# A nanobody against a phage head-tail adapter protein

The surface this nanobody covers on its target, a phage head-tail adapter protein from the Terrabacteria group, is made mostly of strands, with a few loop residues alongside. It mixes charged side chains with aromatic and aliphatic ones.

The target's sequence: MEFNEFKDRANFFHYVNEGPYPDDQEERNLYGCFCKLYNPSMKDREVLKATDKTICVTLIMRDPQEDYVPETNHIVKIDKRLYGNKLFNIEEIRQDTPDRNYITMVLSEV

The starting nanobody: EVQLVESGGGLVQAGGSLRLSCAASGFTFSSYSMDWYRQAPGKQRVVVASIYRDGAADYSNSVKGRFTISRDNAKNTVYLQMNSLKPEDTAVYYCAAAVKLPSGDTEQYWGQGTQVTVSS

The predicted pose of the binder on its target:
Amino acid sequence: MEFNEFKDRANFFHYVNEGPYPDDQEERNLYGCFCKLYNPSMKDREVLKATDKTICVTLIMRDPQEDYVPETNHIVKIDKRLYGNKLFNIEEIRQDTPDRNYITMVLSEV
Amino acid sequence: EVQLVESGGGLVQAGGSLRLSCAASGFTFSSYSMDWYRQAPGKQRVVVASIYRDGAADYSNSVKGRFTISRDNAKNTVYLQMNSLKPEDTAVYYCAAAVKLPSGDTEQYWGQGTQVTVSS
């Protein structure tokens, strides 16, 4: 018996410039969902070429379909104690099984 | 124009129940996921439940087993049944949806909120 595995929250943003200066960026909230978090696999870490200083995390979420189309230039915030003050880049987006309604994202700390 | 209007909040004793409703208009309701959030005084607004277009639902750990999210696509309404209420459930509850605009951008919309107060 399996209870709700998707217990953590992720929010997805795009930065837009709303002012006259390059650092006047504004977050535009694009989507939010429950997700499951994993340590990245060895293979995923090799793809990222991550350093010891970069937190890498694998995120699984229900496929948002047309509600939200993830892109690698979107930023992720994760509502979990050790991740809550960090921004994540989306390095890879994949659907591991075609007959499942889930997508997997490999994230790296900005 | 997208509108979300919450109702059903109130004052209830601990252990009691409330049912919140959110009437939606201005978008194709059945095509979008819907969320309930809550915000306690002085705290961040946090998600408590989500329901997807196919009816699947996810819950935060703090409400799992006590709250049930549901939708009625014929009435363009999402519900939150809250059972076994605790004083820590006291908050303003907000209905939310991320709706795709004709421009192709997505925008998060919120209702005005409905107050839930649980007394000990």

Every structure and binding outcome here is computed rather than measured. Residues are numbered sequentially along each chain, not by an antibody scheme, and they belong to the nanobody unless I call them the target's.

In the starting model, Asp35, Tyr37, Val47 and Ser50 gather around the target's Arg9. The second binding loop, CDR2, lies against target Phe34 and Arg62. Ser33 and Arg53 hold target Asp67, while Asp105 in CDR3 pairs with target Arg28. Each mutant is made from the best design so far, the working design, and compared with it.

## Around the target's Arg9, Phe34 and Arg62

Would someone kindly tell me whether serine in place of Ala56, with phenylalanine in place of Thr106, improves affinity? No, predicted affinity drops. Ala56 in CDR2 only grazes the target's Arg62, and Thr106 in CDR3 brushes target Asn29, Leu30 and Asp67. The mutant cannot be placed reliably on the target, and such light contacts do not explain why. We keep the starting design.

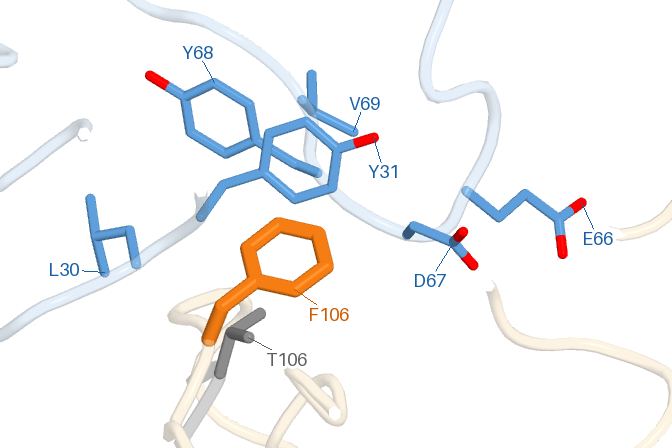
Phenylalanine in place of Thr106 is laid onto the earlier pose near target Leu30, Tyr31 and Asp67, with the old side chain gray, the new one orange and the target's residues blue. Each close-up shows one of several predicted models, with close polar atoms joined by dashes; the description keeps to bonds found in a majority of the models.

Should we avoid asparagine in place of Asp35 together with glutamate in place of Tyr52? Yes, modelled binding drops. Asp35 in CDR1 forms a salt bridge with the target's Arg9, and Tyr52 in CDR2 rests against target Arg62. The mutant, which has no dependable pose, gives up both a charge and an aromatic ring, and either loss could be responsible.

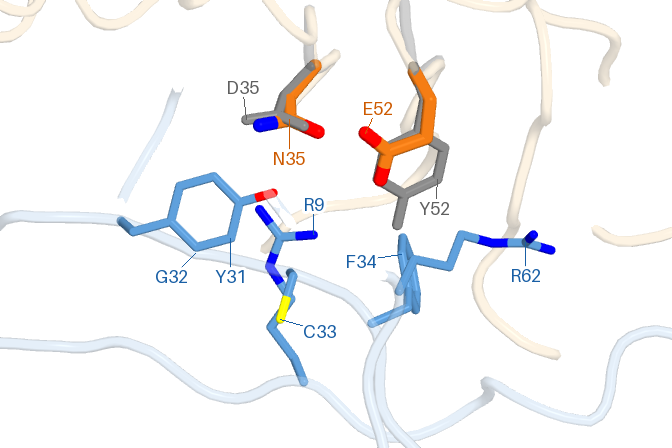
Asparagine in place of Asp35 and glutamate in place of Tyr52 are overlaid on the earlier pose beside target Arg9, Phe34 and Arg62.

Does glutamate in place of Asp58 leave affinity intact? No, computed affinity falls. Asp58 in CDR2 lies against the target's Phe34 while making a salt bridge with target Arg62. Glutamate keeps the charge and adds just one methylene group, yet the binding arrangement becomes uncertain. I infer that the reach of the acid matters here.

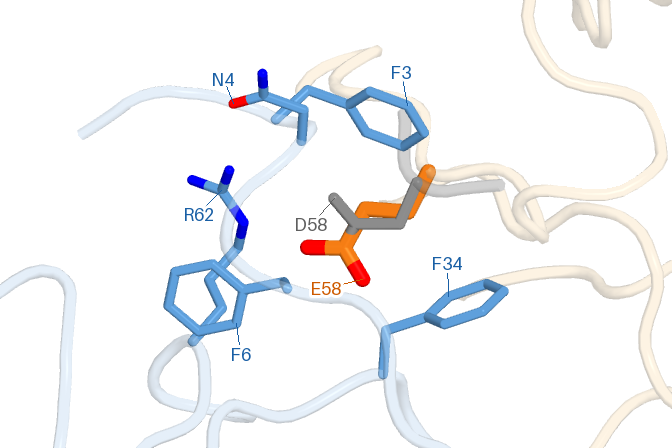
Glutamate in place of Asp58 is shown with target Phe6, Phe34 and Arg62.

Could you tell me whether glutamate in place of Tyr52, on its own, loses or gains affinity? It loses predicted affinity. An acid might seem a natural partner for the target's Arg62, but no convincing complex emerges. An arginine's flat guanidinium group can also sit well against an aromatic ring, and the tyrosine's packing is probably worth more than an added charge.

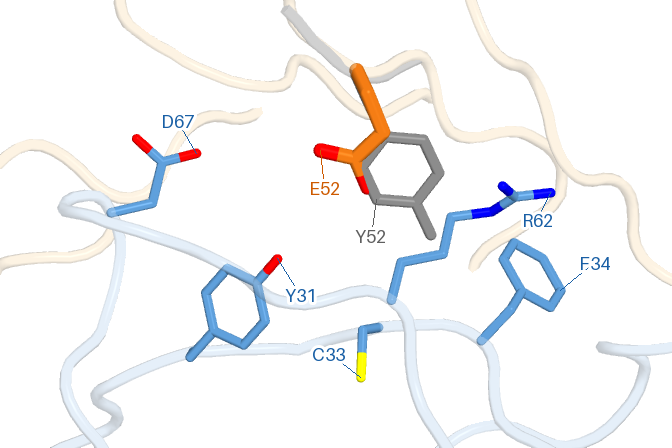
Glutamate in place of Tyr52 is laid onto the earlier pose among target Cys33, Phe34 and Arg62.

Does asparagine in place of Asp58 make this a better binder? No, it is predicted to be a worse one. Asparagine is nearly the same size as aspartate but cannot form the salt bridge with target Arg62, and the mutant's placement is unresolved. Taken with the glutamate result, this suggests that position 58 needs both the charge and the short side chain.

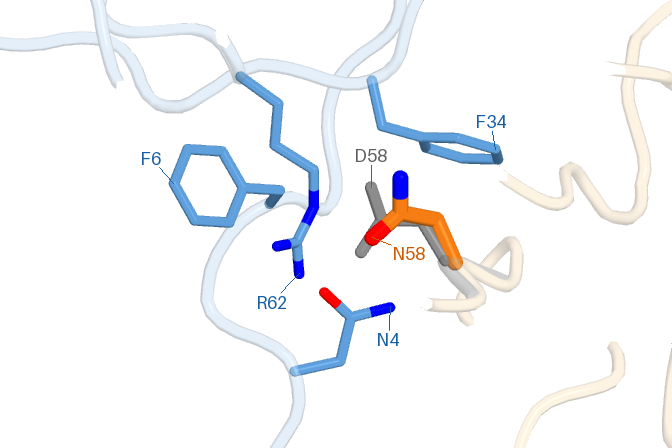
Asparagine in place of Asp58 is superimposed on the earlier pose near target Phe34 and Arg62.

## CDR3 and the other binding loops

Can anyone say whether proline in place of Ala98, with tyrosine in place of Thr106, improves affinity? No, predicted affinity holds about steady. Both positions are in CDR3. Ala98 skims the target's Leu30, whereas proline makes no lasting contact. Meanwhile, tyrosine settles against that same leucine, which threonine only brushes. The effects may cancel or may both be small, and neither mutation is kept.

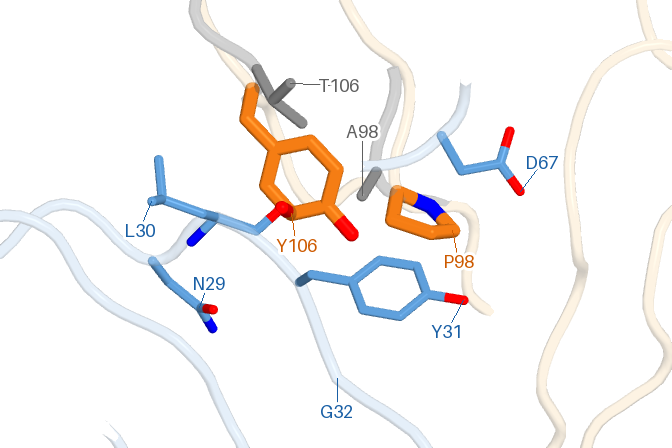
Tyrosine in place of Thr106 and proline in place of Ala98 appear with target Asn29, Leu30 and Tyr31.

Is glutamate in place of Tyr52, paired with asparagine in place of Gln108, something to avoid? Yes, binding is expected to drop. Gln108 in CDR3 has only a glancing contact with the target's Asn29, and the mutant yields no trustworthy pose. Since glutamate at 52 is already unfavorable alone, losing the ring against target Arg62 is the simplest explanation.

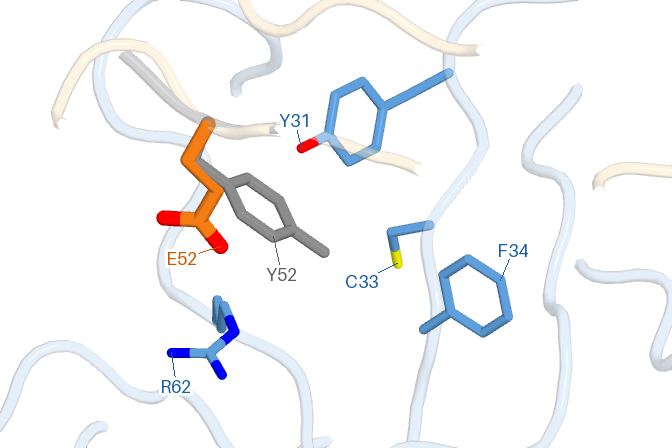
Glutamate in place of Tyr52 is set on the earlier pose with target Tyr31, Cys33, Phe34 and Arg62.

Does affinity stay intact with phenylalanine in place of Asp58 and histidine in place of Gln108? No, it drops in the prediction. A ring at 58 could in principle pack against the target's Phe34, but it forfeits the salt bridge to target Arg62, and no reliable complex appears. That fits the other substitutions at 58, though the histidine, at a position that grazes target Asn29, may contribute.

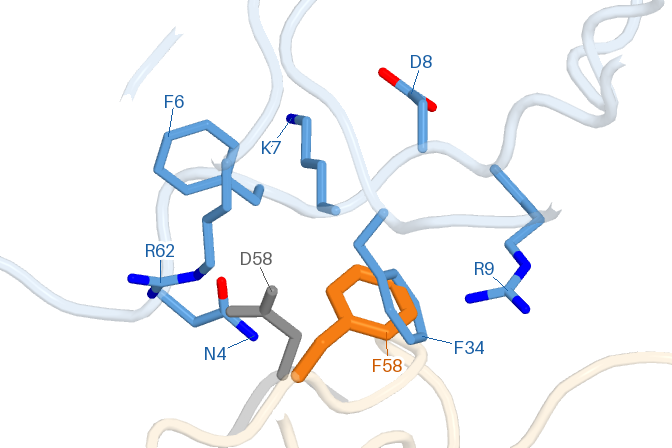
Phenylalanine in place of Asp58 is overlaid on the earlier pose near target Phe6, Arg9, Phe34 and Arg62.

Would you tell me whether glycine in place of Asp35, with tyrosine in place of Arg53, loses or gains affinity? It loses, by the computation. Asp35 pairs with the target's Arg9, and Arg53 in CDR2 pairs with target Asp67. Neither replacement carries a charge, so lost salt bridges are a likely cause. The pose is uncertain, however, and we cannot divide the blame.

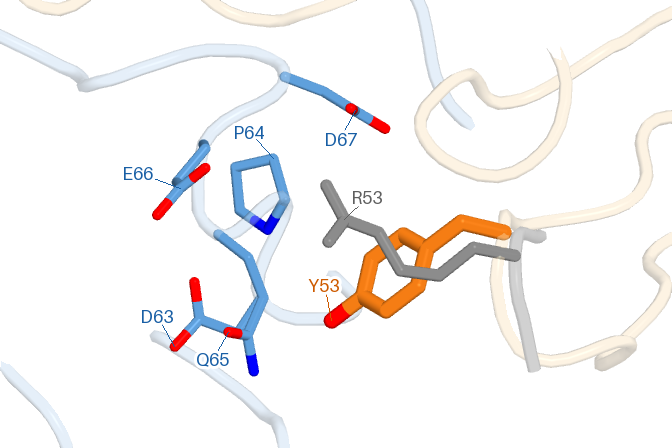
Tyrosine in place of Arg53 is laid onto the earlier pose beside target Gln65, Glu66 and Asp67.

Do glutamate in place of Ser33 and lysine in place of Tyr52 make a better binder? No, the prediction is for a worse one. Ser33 in CDR1 hydrogen-bonds to the target's Asp67, so glutamate would put an acid beside an acid, while lysine would put a positive charge beside target Arg62. Repulsion is plausible at both sites, although there is no firm pose to show it.

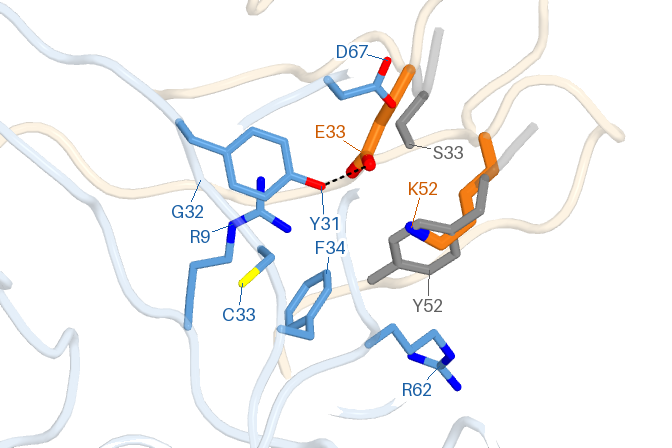
Lysine in place of Tyr52 and glutamate in place of Ser33 are shown with target Phe34, Arg62 and Asp67.

May I ask whether leucine in place of Ala98 improves affinity? Yes, predicted affinity improves greatly. Where alanine hardly reaches the target's Leu30, leucine packs against target Asn29 and Tyr31. CDR2 gains contacts too: Tyr52 hydrogen-bonds to the backbone of target Phe34, Ala56 meets target Arg62, and Asp58 meets target Phe6. The larger hydrophobic side chain seems to fill a gap and help seat the whole nanobody. This mutant becomes the working design.

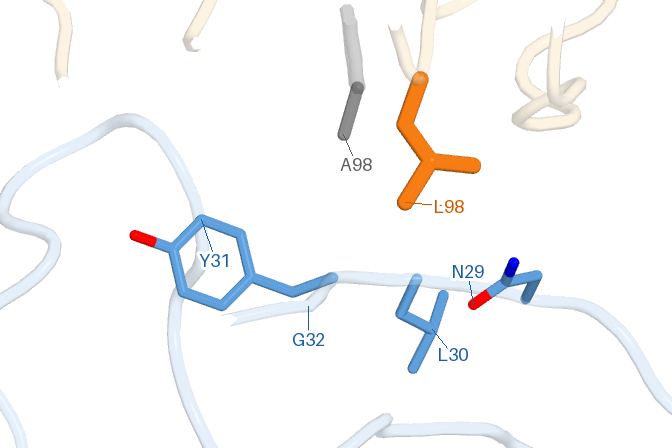
Leucine in place of Ala98 is shown with target Asn29, Leu30, Tyr31 and Gly32.

Should phenylalanine in place of Tyr52, with valine in place of Leu98, be avoided? Yes, modelled binding drops sharply. Phenylalanine lacks the hydroxyl that tyrosine can offer the backbone of target Phe34. Valine is shorter than leucine and may fall short of target Asn29 and Tyr31. Both mutations look conservative, yet together they leave no credible pose, and either could be the cause.

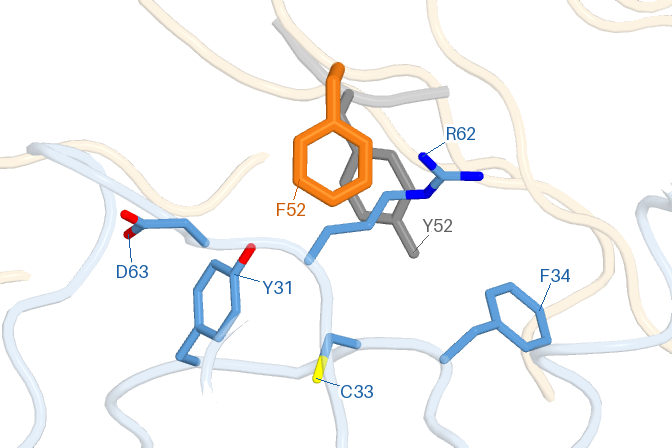
Phenylalanine in place of Tyr52 appears beside target Cys33, Phe34 and Arg62.

Do glutamine in place of Arg53 and phenylalanine in place of Tyr59 leave affinity intact? No, computed affinity falls a long way. In the working design, Arg53 makes a salt bridge with the target's Asp67, while Tyr59 in CDR2 merely brushes target Phe6, Lys7 and Phe34. I suspect the lost salt bridge, but the mutant cannot be positioned with confidence, and neither mutation is tested alone.

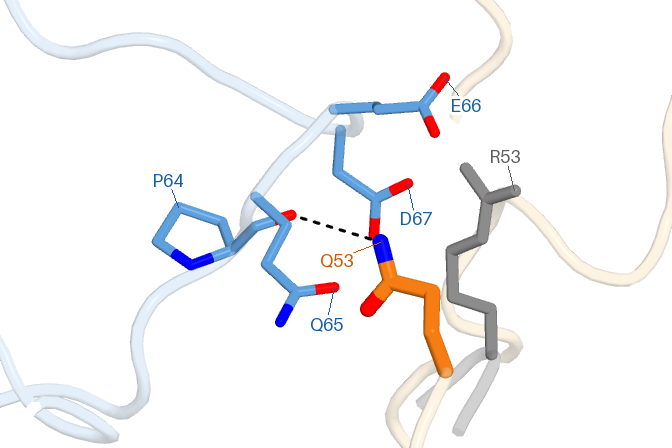
Glutamine in place of Arg53 is shown with target Pro64, Gln65, Glu66 and Asp67.

Who can tell me whether histidine in place of Thr106 loses or gains affinity relative to the working design? Neither gain nor loss is predicted. Threonine lightly touches the target's Asn29 and Leu30. Histidine packs against that leucine, and Leu98 now does so too. Added contact evidently need not improve a design, and we keep threonine.

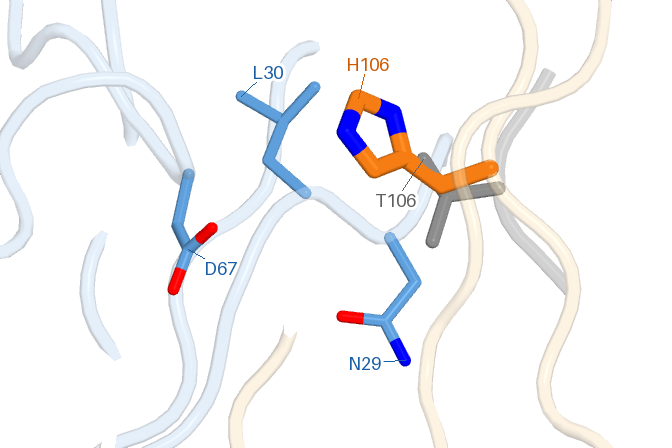
Histidine in place of Thr106 appears with target Asn29, Leu30 and Asp67.

## CDR1, CDR2 and the target's strands

Do serine in place of Tyr32 and aspartate in place of Tyr59 make a better binder? Yes, the prediction says they do. Neither residue at position 32, in CDR1, holds a steady contact here. Asp59, however, exchanges tyrosine's glancing contacts for a salt bridge and a backbone hydrogen bond with the target's Lys7. Nearby, Ser60 comes to rest on target Phe34, while Asp58 leaves target Phe6. The new charge pair is the likeliest reason, though it is not isolated. Both mutations enter the working design.

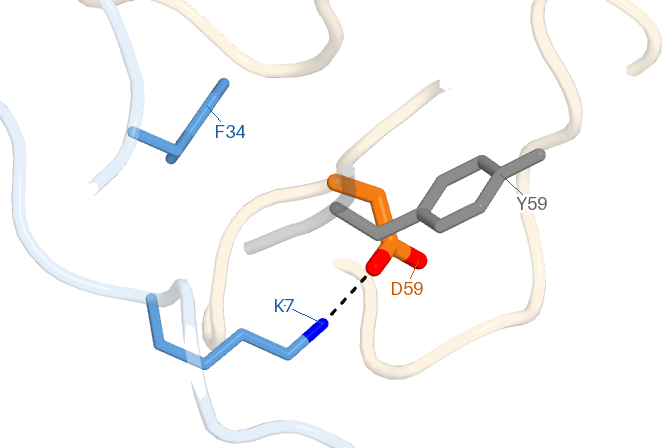
Aspartate in place of Tyr59 is shown with target Lys7 and Phe34.

Would you oblige me by saying whether arginine in place of Phe29, with alanine in place of Ser50, improves affinity? Yes, computed affinity improves. Position 29 in CDR1 has no stable contact before or after. At 50, in CDR2, alanine gives up serine's hydrogen bond to the target's Arg9 and stays against target Phe34, which may prefer a nonpolar neighbor.

Elsewhere, Ser32 gains packing with target Asp67, and Thr106 gains a hydrogen bond to the backbone of target Leu30. Tyr52 loses its packing with target Arg62, Leu98 its packing with target Asn29, and Arg53 a salt bridge with target Glu66. This mixed exchange does not clearly explain the gain. We carry both mutations forward.

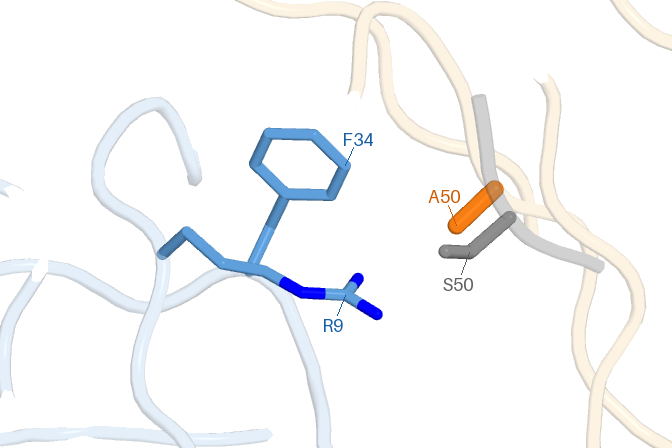
Alanine in place of Ser50 is shown with target Arg9 and Phe34.

Ought we to avoid threonine in place of Asp58 with serine in place of Asp59? Yes, predicted binding drops steeply. Threonine still lies against the target's Phe34 and serine keeps the backbone hydrogen bond to target Lys7, but the salt bridges from these positions to target Arg62 and Lys7 are gone. Thr58, Tyr52 and Ala56 now contact target Phe3, and Asp54 takes up target Arg62. Apparently this rearrangement cannot make up for the missing acids, so the aspartates stay.

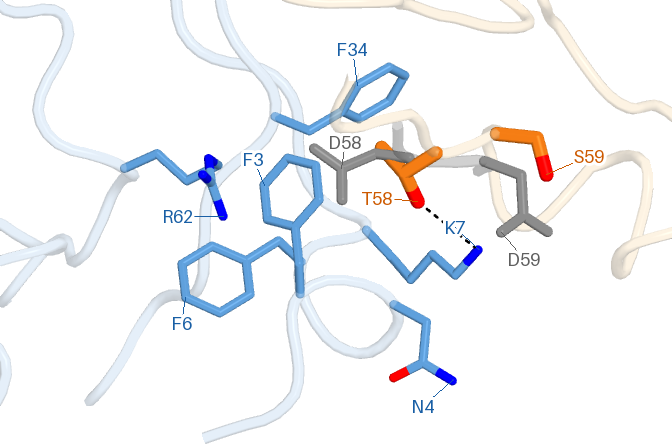
Threonine in place of Asp58 and serine in place of Asp59 appear with target Phe3, Lys7, Phe34 and Arg62.

Does valine in place of Ala50 leave affinity intact? No, modelled affinity drops. Valine sits against the target's Phe34 as alanine does. Tyr52 regains target Arg62 and Gln108 hydrogen-bonds to target Asn29, but Asp105 loses its salt bridge with target Arg28, and Thr106 its hydrogen bond to the backbone of target Leu30. The extra bulk may shift the nanobody enough to disturb CDR3. We keep alanine.

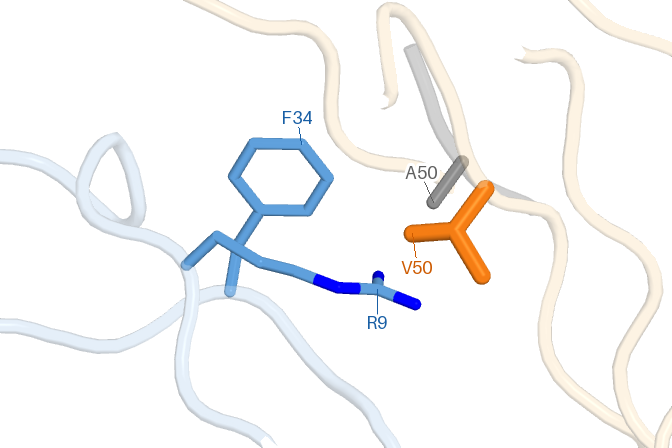
Valine in place of Ala50 is shown with target Arg9 and Phe34.

## The whole interface

The best design overall carries Arg29, Ser32, Ala50, Asp59 and Leu98. It is predicted to bind far better than the start, and its interface is modelled with confidence.

Its sequence: EVQLVESGGGLVQAGGSLRLSCAASGFTRSSSSMDWYRQAPGKQRVVVAAIYRDGAADDSNSVKGRFTISRDNAKNTVYLQMNSLKPEDTAVYYCAALVKLPSGDTEQYWGQGTQVTVSS

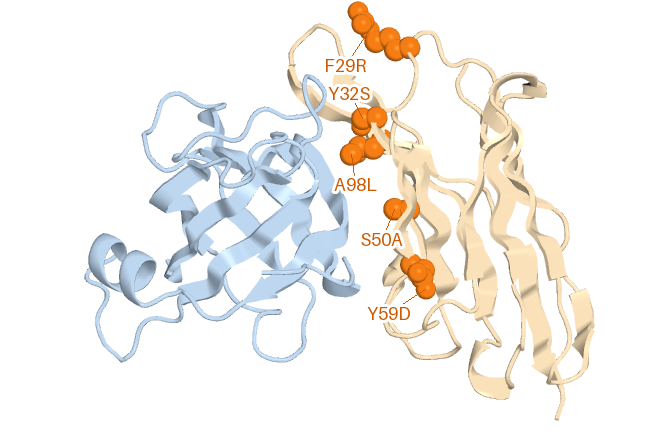
The whole final complex has the target in pale blue and the binder in pale orange, with side chains that differ from the start as orange spheres.

So what does this target want from a binder? The predictions favor acids facing its basic residues: Asp35 for target Arg9, Asp58 for target Arg62, Asp59 for target Lys7 and Asp105 for target Arg28. The evidence is cleanest at 58, where both a longer acid and a neutral amide do worse, whereas 105 is never varied. Arg53 and Lys100 meet the target's acidic loop at Glu66 and Asp67.

Among these charges, the predictions favor leucine at 98 against target Tyr31, the one large gain traced to a single mutation. They also favor tyrosine at 52, which packs against target Cys33 and bonds to the backbone of target Phe34, and a side chain as small as alanine at 50, against that same phenylalanine. Position 106 tolerates histidine with no clear benefit. What they advise against is stripping out the salt bridges, trading the ring at 52 for a charge, or adding bulk at 50.